Designing a minibinder against a DUF177 domain-containing protein

This site poses a mixed chemical problem. Acidic side chains, which are costly to pull out of water, lie close to exposed hydrophobic ones, while nearby strands and loops present backbone groups that need hydrogen-bond partners once covered. The site belongs to a DUF177 domain-containing protein from Verrucomicrobiota, and the binder was a 75-residue minibinder with three helices. Every structure and binding outcome described here was computed, not measured.

Target sequence: MKVHLHQIPQGGTLLIEGEEDASFLGLEEADARALSPVRYALDVGLSDGGLFATGWVEVEVELRCVACLETYPTKVRIDPFALQKELDGRELVDLTEEIREDIHLALPSYPRCDAEGERACPASFPRASATESSGAVAWDALDKLKNKD

Starting binder: QPFPYPPPAGATAAGLRMLERFAAIMRMPAALRRRVMEGYLRLLEEIREKFSPEEKEWLRRNIIEMYAEKERADQ

In the starting model, binder helix 1 lay against target Gln84, Glu101, Asp102 and Leu105. The following loop covered target Phe52, helix 2 reached the target loop around Ser109, and helices 2 and 3 met the target's C-terminal stretch around Trp139 and Leu142. Each candidate was made from the best design so far and compared with it.

1. When the binder took valine in place of Glu45, its complex with the target was predicted to form less readily. This helix 2 glutamate had only grazed target Trp139, and the mutant could not be placed reliably on the target. So slight a contact explained little, though valine's poor fit in helices may have mattered. The mutation was dropped.

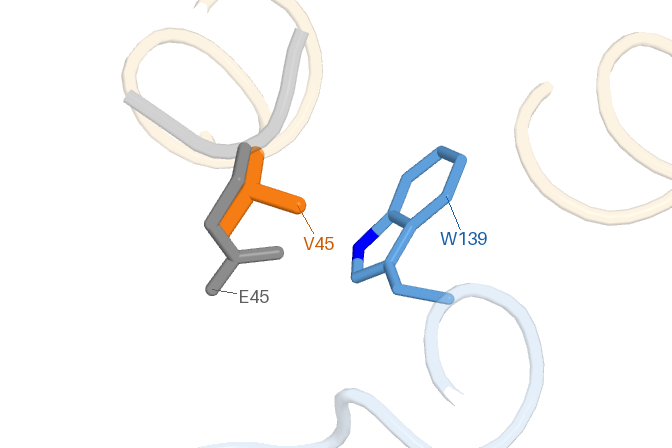
Valine in place of binder Glu45 near target Trp139, with the old side chain gray, the new one orange and the target residue blue. Here and below, any dashes link polar atoms that lie close in one sampled model; the discussion ignores those that don't recur across predictions.

2. The next candidate had valine in place of Gly39 and alanine in place of Arg60; binding fell sharply, per the model. Binder Gly39, in helix 2, had brushed target Pro80, and binder Arg60, in helix 3, had rested on target Leu142. No dependable pose emerged. Crowding by valine or loss of the arginine contact could have been responsible, and neither mutation was kept.

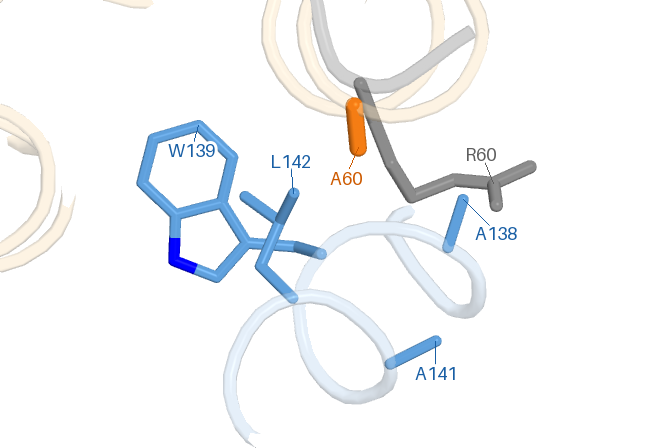
Alanine in place of binder Arg60, with target Trp139 and Leu142.

3. Per the model, tyrosine in place of Arg17 together with histidine in place of Arg60 probably lowered affinity a great deal. Binder Arg17, in helix 1, had lain against target Glu101, and binder Arg60 against target Leu142. Both flexible, charged side chains became rings, and the model found no convincing complex. The effects could not be separated, and the starting design stayed.

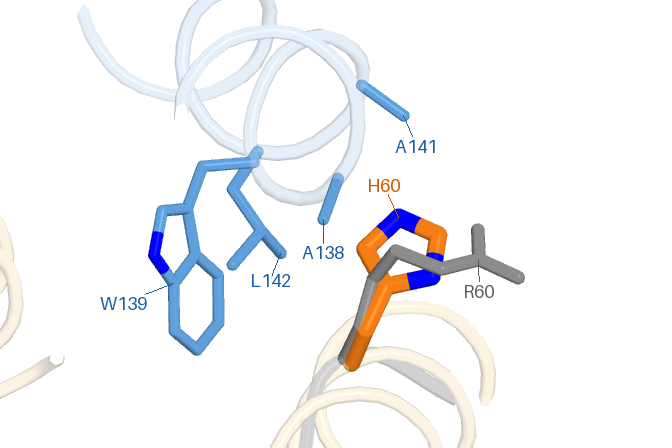
Histidine in place of binder Arg60, laid onto the earlier design's pose beside target Trp139 and Leu142.

4. With valine in place of Pro29 and serine in place of Glu38, predicted binding was far worse. Binder Pro29, in the loop after helix 1, had nestled against target Ser47 and Phe52, while binder Glu38 in helix 2 had touched target Lys146. The mutant's placement was uncertain. Losing proline's rigidity might have loosened the loop, but serine could also have weakened the helix. Both were discarded.

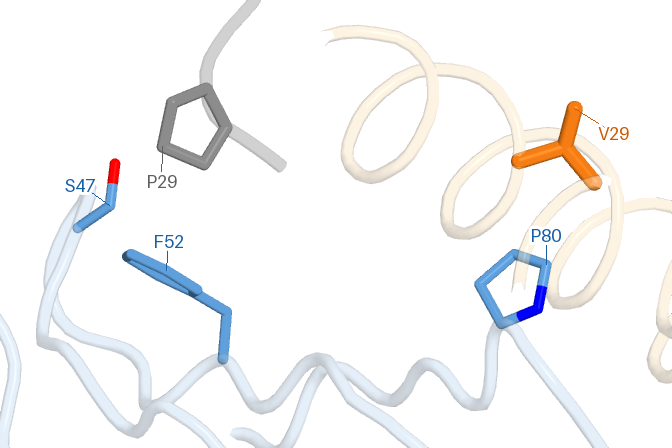
Valine in place of binder Pro29, laid onto the earlier design's pose with target Ser47, Phe52 and Pro80.

5. When the binder took leucine in place of Ala11 and glutamine in place of Leu43, the complex was predicted to form far more readily. Binder position 11, in a loop, made no lasting target contact before or after. In helix 2, Leu43 had leaned on target Ala106, whereas the glutamine hydrogen-bonded to the backbone of target Pro80. The pose shifted: binder Arg17 gained a salt bridge to target Asp102 and binder Ala24 met target Ala82, while binder Arg21 lost its bonds to target Glu98 and Glu101. Glutamine's amide, which can pair with backbone as leucine's side chain cannot, offered a plausible explanation, but neither mutation was tested alone. Both were carried forward.

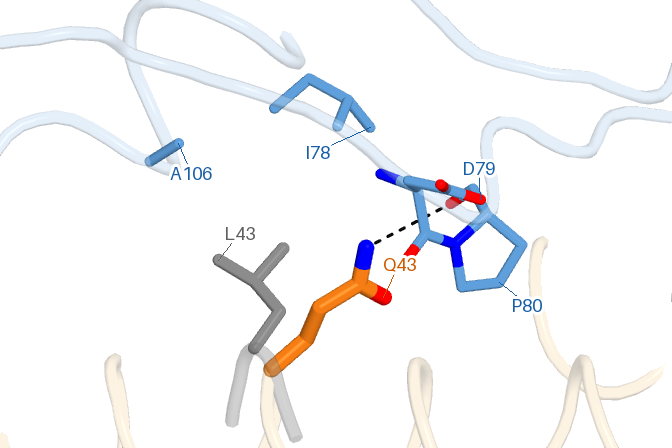
Glutamine in place of binder Leu43, with target Asp79, Pro80 and Ala106.

6. Asparagine was tried in place of Arg27; binding dropped, per the model. At the end of binder helix 1, the arginine had hydrogen-bonded to target Ser47 and Gln84 and formed a salt bridge with target Asp48. Asparagine held on to Gln84 alone, perhaps because it was too short to span this patch. Binder Met18 and Ile64 also lost their contacts with target Leu105 and Trp139, respectively. Arginine stayed.

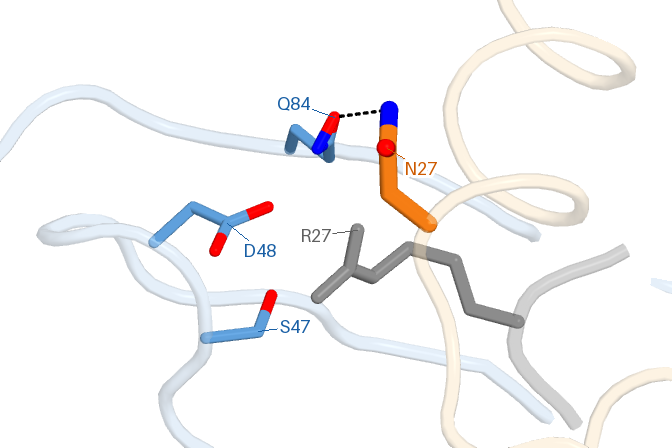
Asparagine in place of binder Arg27, with target Ser47, Asp48 and Gln84.

7. Per the model, valine in place of Ile47 probably left affinity about the same. The isoleucine in binder helix 2 had sat against target Leu105, which valine, one carbon smaller, hardly reached. Other contacts came and went, and new ones from binder Phe22 and Met37 to target Leu145 may have offset the looser fit. Isoleucine was retained.

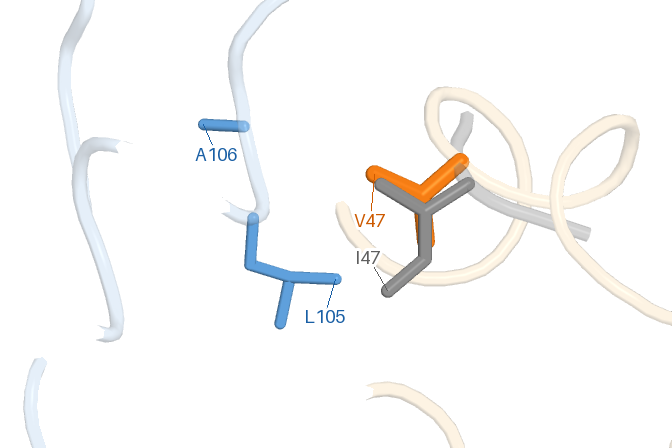
Valine in place of binder Ile47, with target Leu105 and Ala106.

8. With aspartate in place of Arg17, predicted binding was far worse. The binder's arginine had lain along target Asp102 and Leu105, forming a salt bridge with the former, and the mutant had no trustworthy pose. A short, negative side chain facing the target's acidic helix probably turned attraction into repulsion. The mutation was rejected.

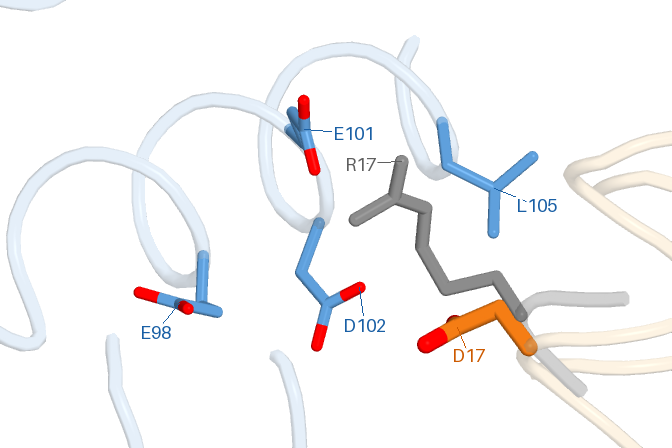
Aspartate in place of binder Arg17, laid onto the earlier design's pose with target Glu98, Glu101, Asp102 and Leu105.

9. When the binder took tryptophan in place of Arg17, the complex was expected to form far less readily. A large ring could in principle cover target Leu105, but it could not replace the salt bridge to target Asp102, and the model failed to settle on a placement. Together with the aspartate and tyrosine candidates, this suggested that the position needed positive charge more than bulk. Arginine remained.

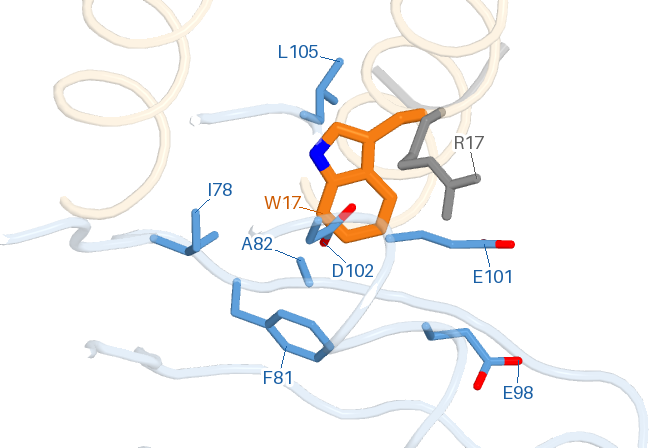
Tryptophan in place of binder Arg17, laid onto the earlier design's pose with target Phe81, Glu101, Asp102 and Leu105.

10. Asparagine was tried in place of Ile25; binding rose, per the model. The isoleucine, in binder helix 1, had only skimmed target Pro80 and Ala82. The binder now adopted a different pose, in which asparagine hydrogen-bonded to the backbone of target Ala82 and Gln84 and fitted against Ala82 and Leu83. A small polar side chain seemed to suit this strand's available backbone better than a hydrocarbon did, although the new pose may have contributed too. This became the best design so far.

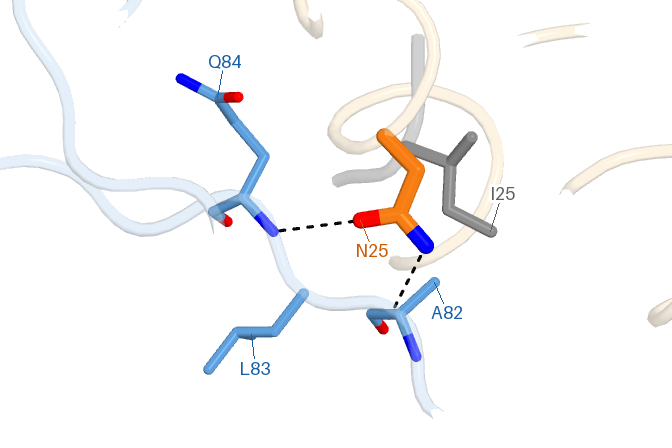
Asparagine in place of binder Ile25, with the old binder laid onto the new pose beside target Ala82, Leu83 and Gln84.

11. Per the model, histidine in place of Arg21 probably cut affinity severely. From binder helix 1, the arginine had formed salt bridges with target Glu101 and Asp102, touched target Glu98 and hydrogen-bonded to the backbone of target Ala82. Histidine managed only a hydrogen bond to Asp102, and binder Arg27 and Ile47 lost contacts as well. Being shorter and mostly neutral, it presumably could not link the target's acidic helix to its strand. It was not kept.

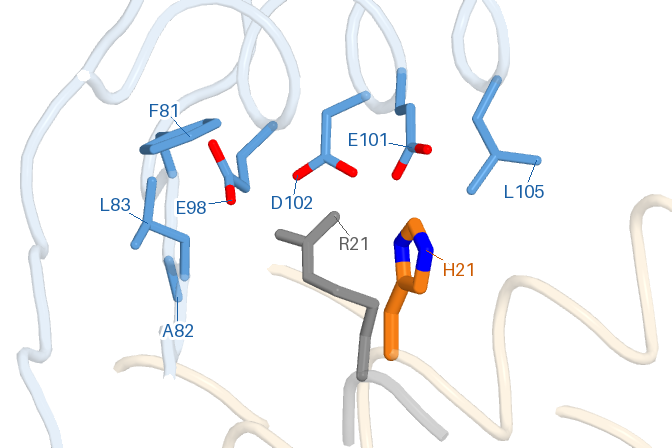
Histidine in place of binder Arg21, with target Ala82, Glu98, Glu101 and Asp102.

12. With tyrosine in place of Lys56, predicted binding was better. This helix 3 position had touched target Trp139 in the starting model, but by now neither lysine nor tyrosine made a persistent target contact. The only contact change was that binder Glu49 stopped resting on target Tyr110, so the contacts did not explain the gain. The tyrosine was carried forward.

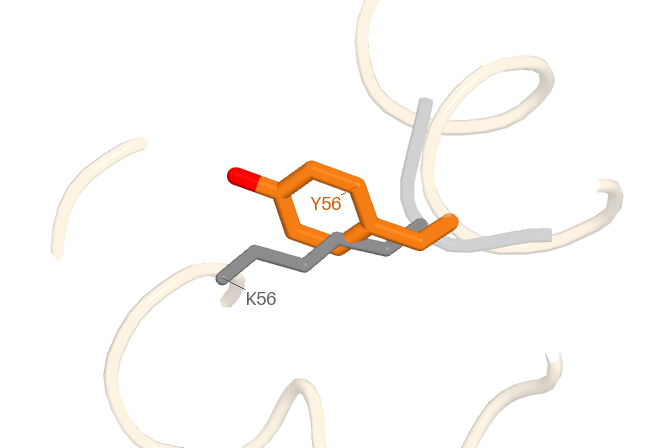
Tyrosine in place of binder Lys56, with no target residue close enough to draw.

13. When the binder took lysine in place of Ala30, the complex was predicted to form about as readily. Neither residue, at the start of binder helix 2, engaged the target consistently, so the added charge probably just faced solvent. Alanine stayed.

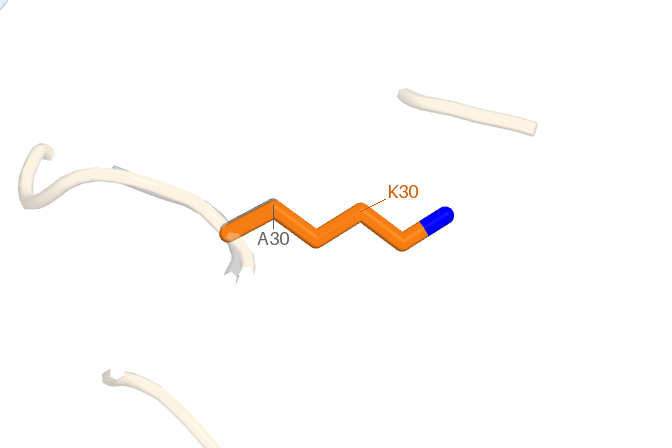
Lysine in place of binder Ala30, with no target residue near enough to show.

14. Glutamate was tried in place of Lys50; binding fell steeply, per the model. The lysine in binder helix 2 had lain across target Leu105 and hydrogen-bonded to target Ser109 and the backbone of target Leu107. Glutamate held none of these contacts, and binder Glu49 and Arg27 lost hydrogen bonds to the target backbone. A carboxylate cannot donate hydrogen bonds as lysine's amino group does, which likely released this end of the interface. Lysine was retained.

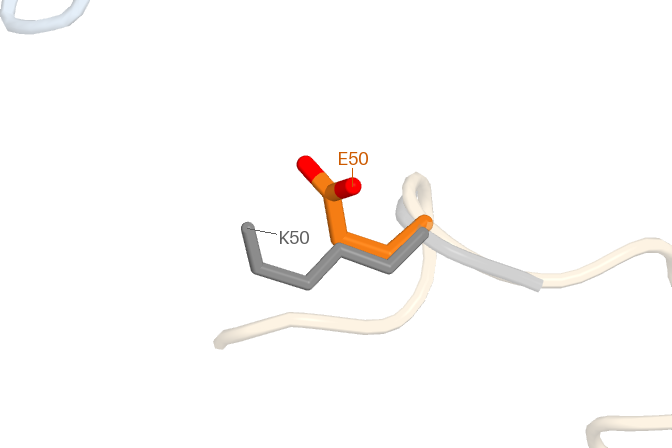
Glutamate in place of binder Lys50, with the old binder laid onto the new pose and no target residue close enough to draw.

15. Per the model, aspartate in place of Ala24 with threonine in place of Asn25 probably made little difference to affinity. In binder helix 1, aspartate settled against target Gln84, which alanine had scarcely reached. Threonine still touched target Leu83 but lacked asparagine's backbone hydrogen bonds. Either the gain balanced the loss, or those bonds mattered less than having a small polar residue there. Neither mutation was adopted.

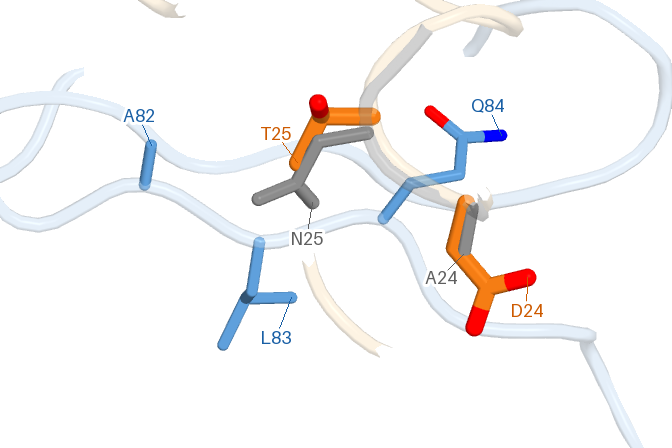
Threonine in place of binder Asn25 and aspartate in place of binder Ala24, with target Ala82, Leu83 and Gln84.

16. With tyrosine in place of Arg27, predicted binding was essentially unaffected. In the current pose, the binder's arginine had formed salt bridges with target Asp48 and Glu86. Tyrosine gave these up but kept the contact with target Gln84 and the hydrogen bond from its own backbone to target Ser47. Set beside the asparagine result, this hinted that size mattered more than charge here, though the pose had changed in between. Arginine stayed.

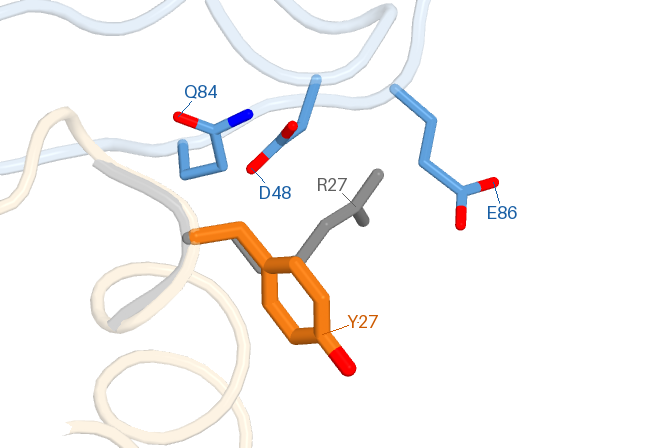
Tyrosine in place of binder Arg27, with target Asp48, Gln84 and Glu86.

17. When the binder took methionine in place of Arg21 and leucine in place of Asn25, the complex was predicted to form far less readily. Methionine touched target Ala82 but lost the hydrogen bond to its backbone and the salt bridge to target Asp102. Leucine made no stable contact where asparagine had bonded to the target strand. New contacts from binder Arg17, Ala24 and Arg27 evidently did not compensate. Hydrophobic side chains seemed a poor match for these polar partners, though each mutation's share was unknown. Both were dropped.

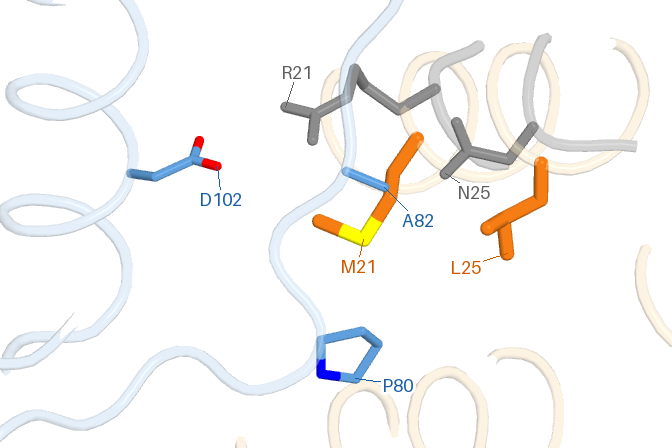
Methionine in place of binder Arg21 and leucine in place of binder Asn25, with the old binder laid onto the new pose beside target Pro80, Ala82 and Asp102.

The best design overall was candidate 12, which carried leucine in place of Ala11, asparagine in place of Ile25, glutamine in place of Leu43 and tyrosine in place of Lys56. It was predicted to bind far better than the start, and its interface was modelled with confidence.

Final binder: QPFPYPPPAGLTAAGLRMLERFAANMRMPAALRRRVMEGYLRQLEEIREKFSPEEYEWLRRNIIEMYAEKERADQ

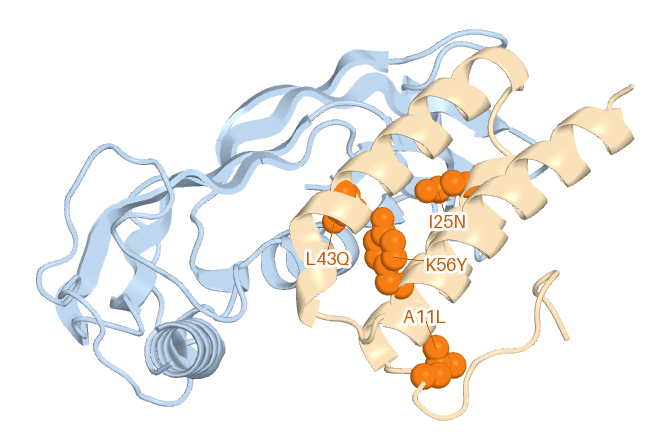
The whole final complex, with the target pale blue, the binder pale orange and the side chains that differ from the start as orange spheres.

The predictions favored long, positive side chains facing the target's acidic helix. In the final model, binder Arg17 paired with target Glu101, and binder Arg21 linked target Asp102 to the backbone of target Ala82. They also favored a small polar residue at binder position 25, against the target strand from Ala82 to Gln84, and a long hydrogen-bond donor, lysine, at position 50, beside target Leu107 and Ser109. Binder position 27 appeared to need reach, with arginine and tyrosine faring alike.

The modelled hydrophobic contacts came from binder Met28, Pro29 and Leu32 around target Phe52, binder Val36 on target Ala82, and binder Ile47 on target Leu105, where valine was tolerated. The rest of that group was never varied singly. Binder Leu11, Gln43 and Tyr56 arrived with predicted gains but made no steady contact in the final interface, so they offered no clear rule. What the predictions argued against was an acidic residue at binder position 17 or 50, an aromatic ring in place of Arg17 or Arg21, a short side chain at 27, and hydrophobic residues where the target offered backbone or carboxylate partners.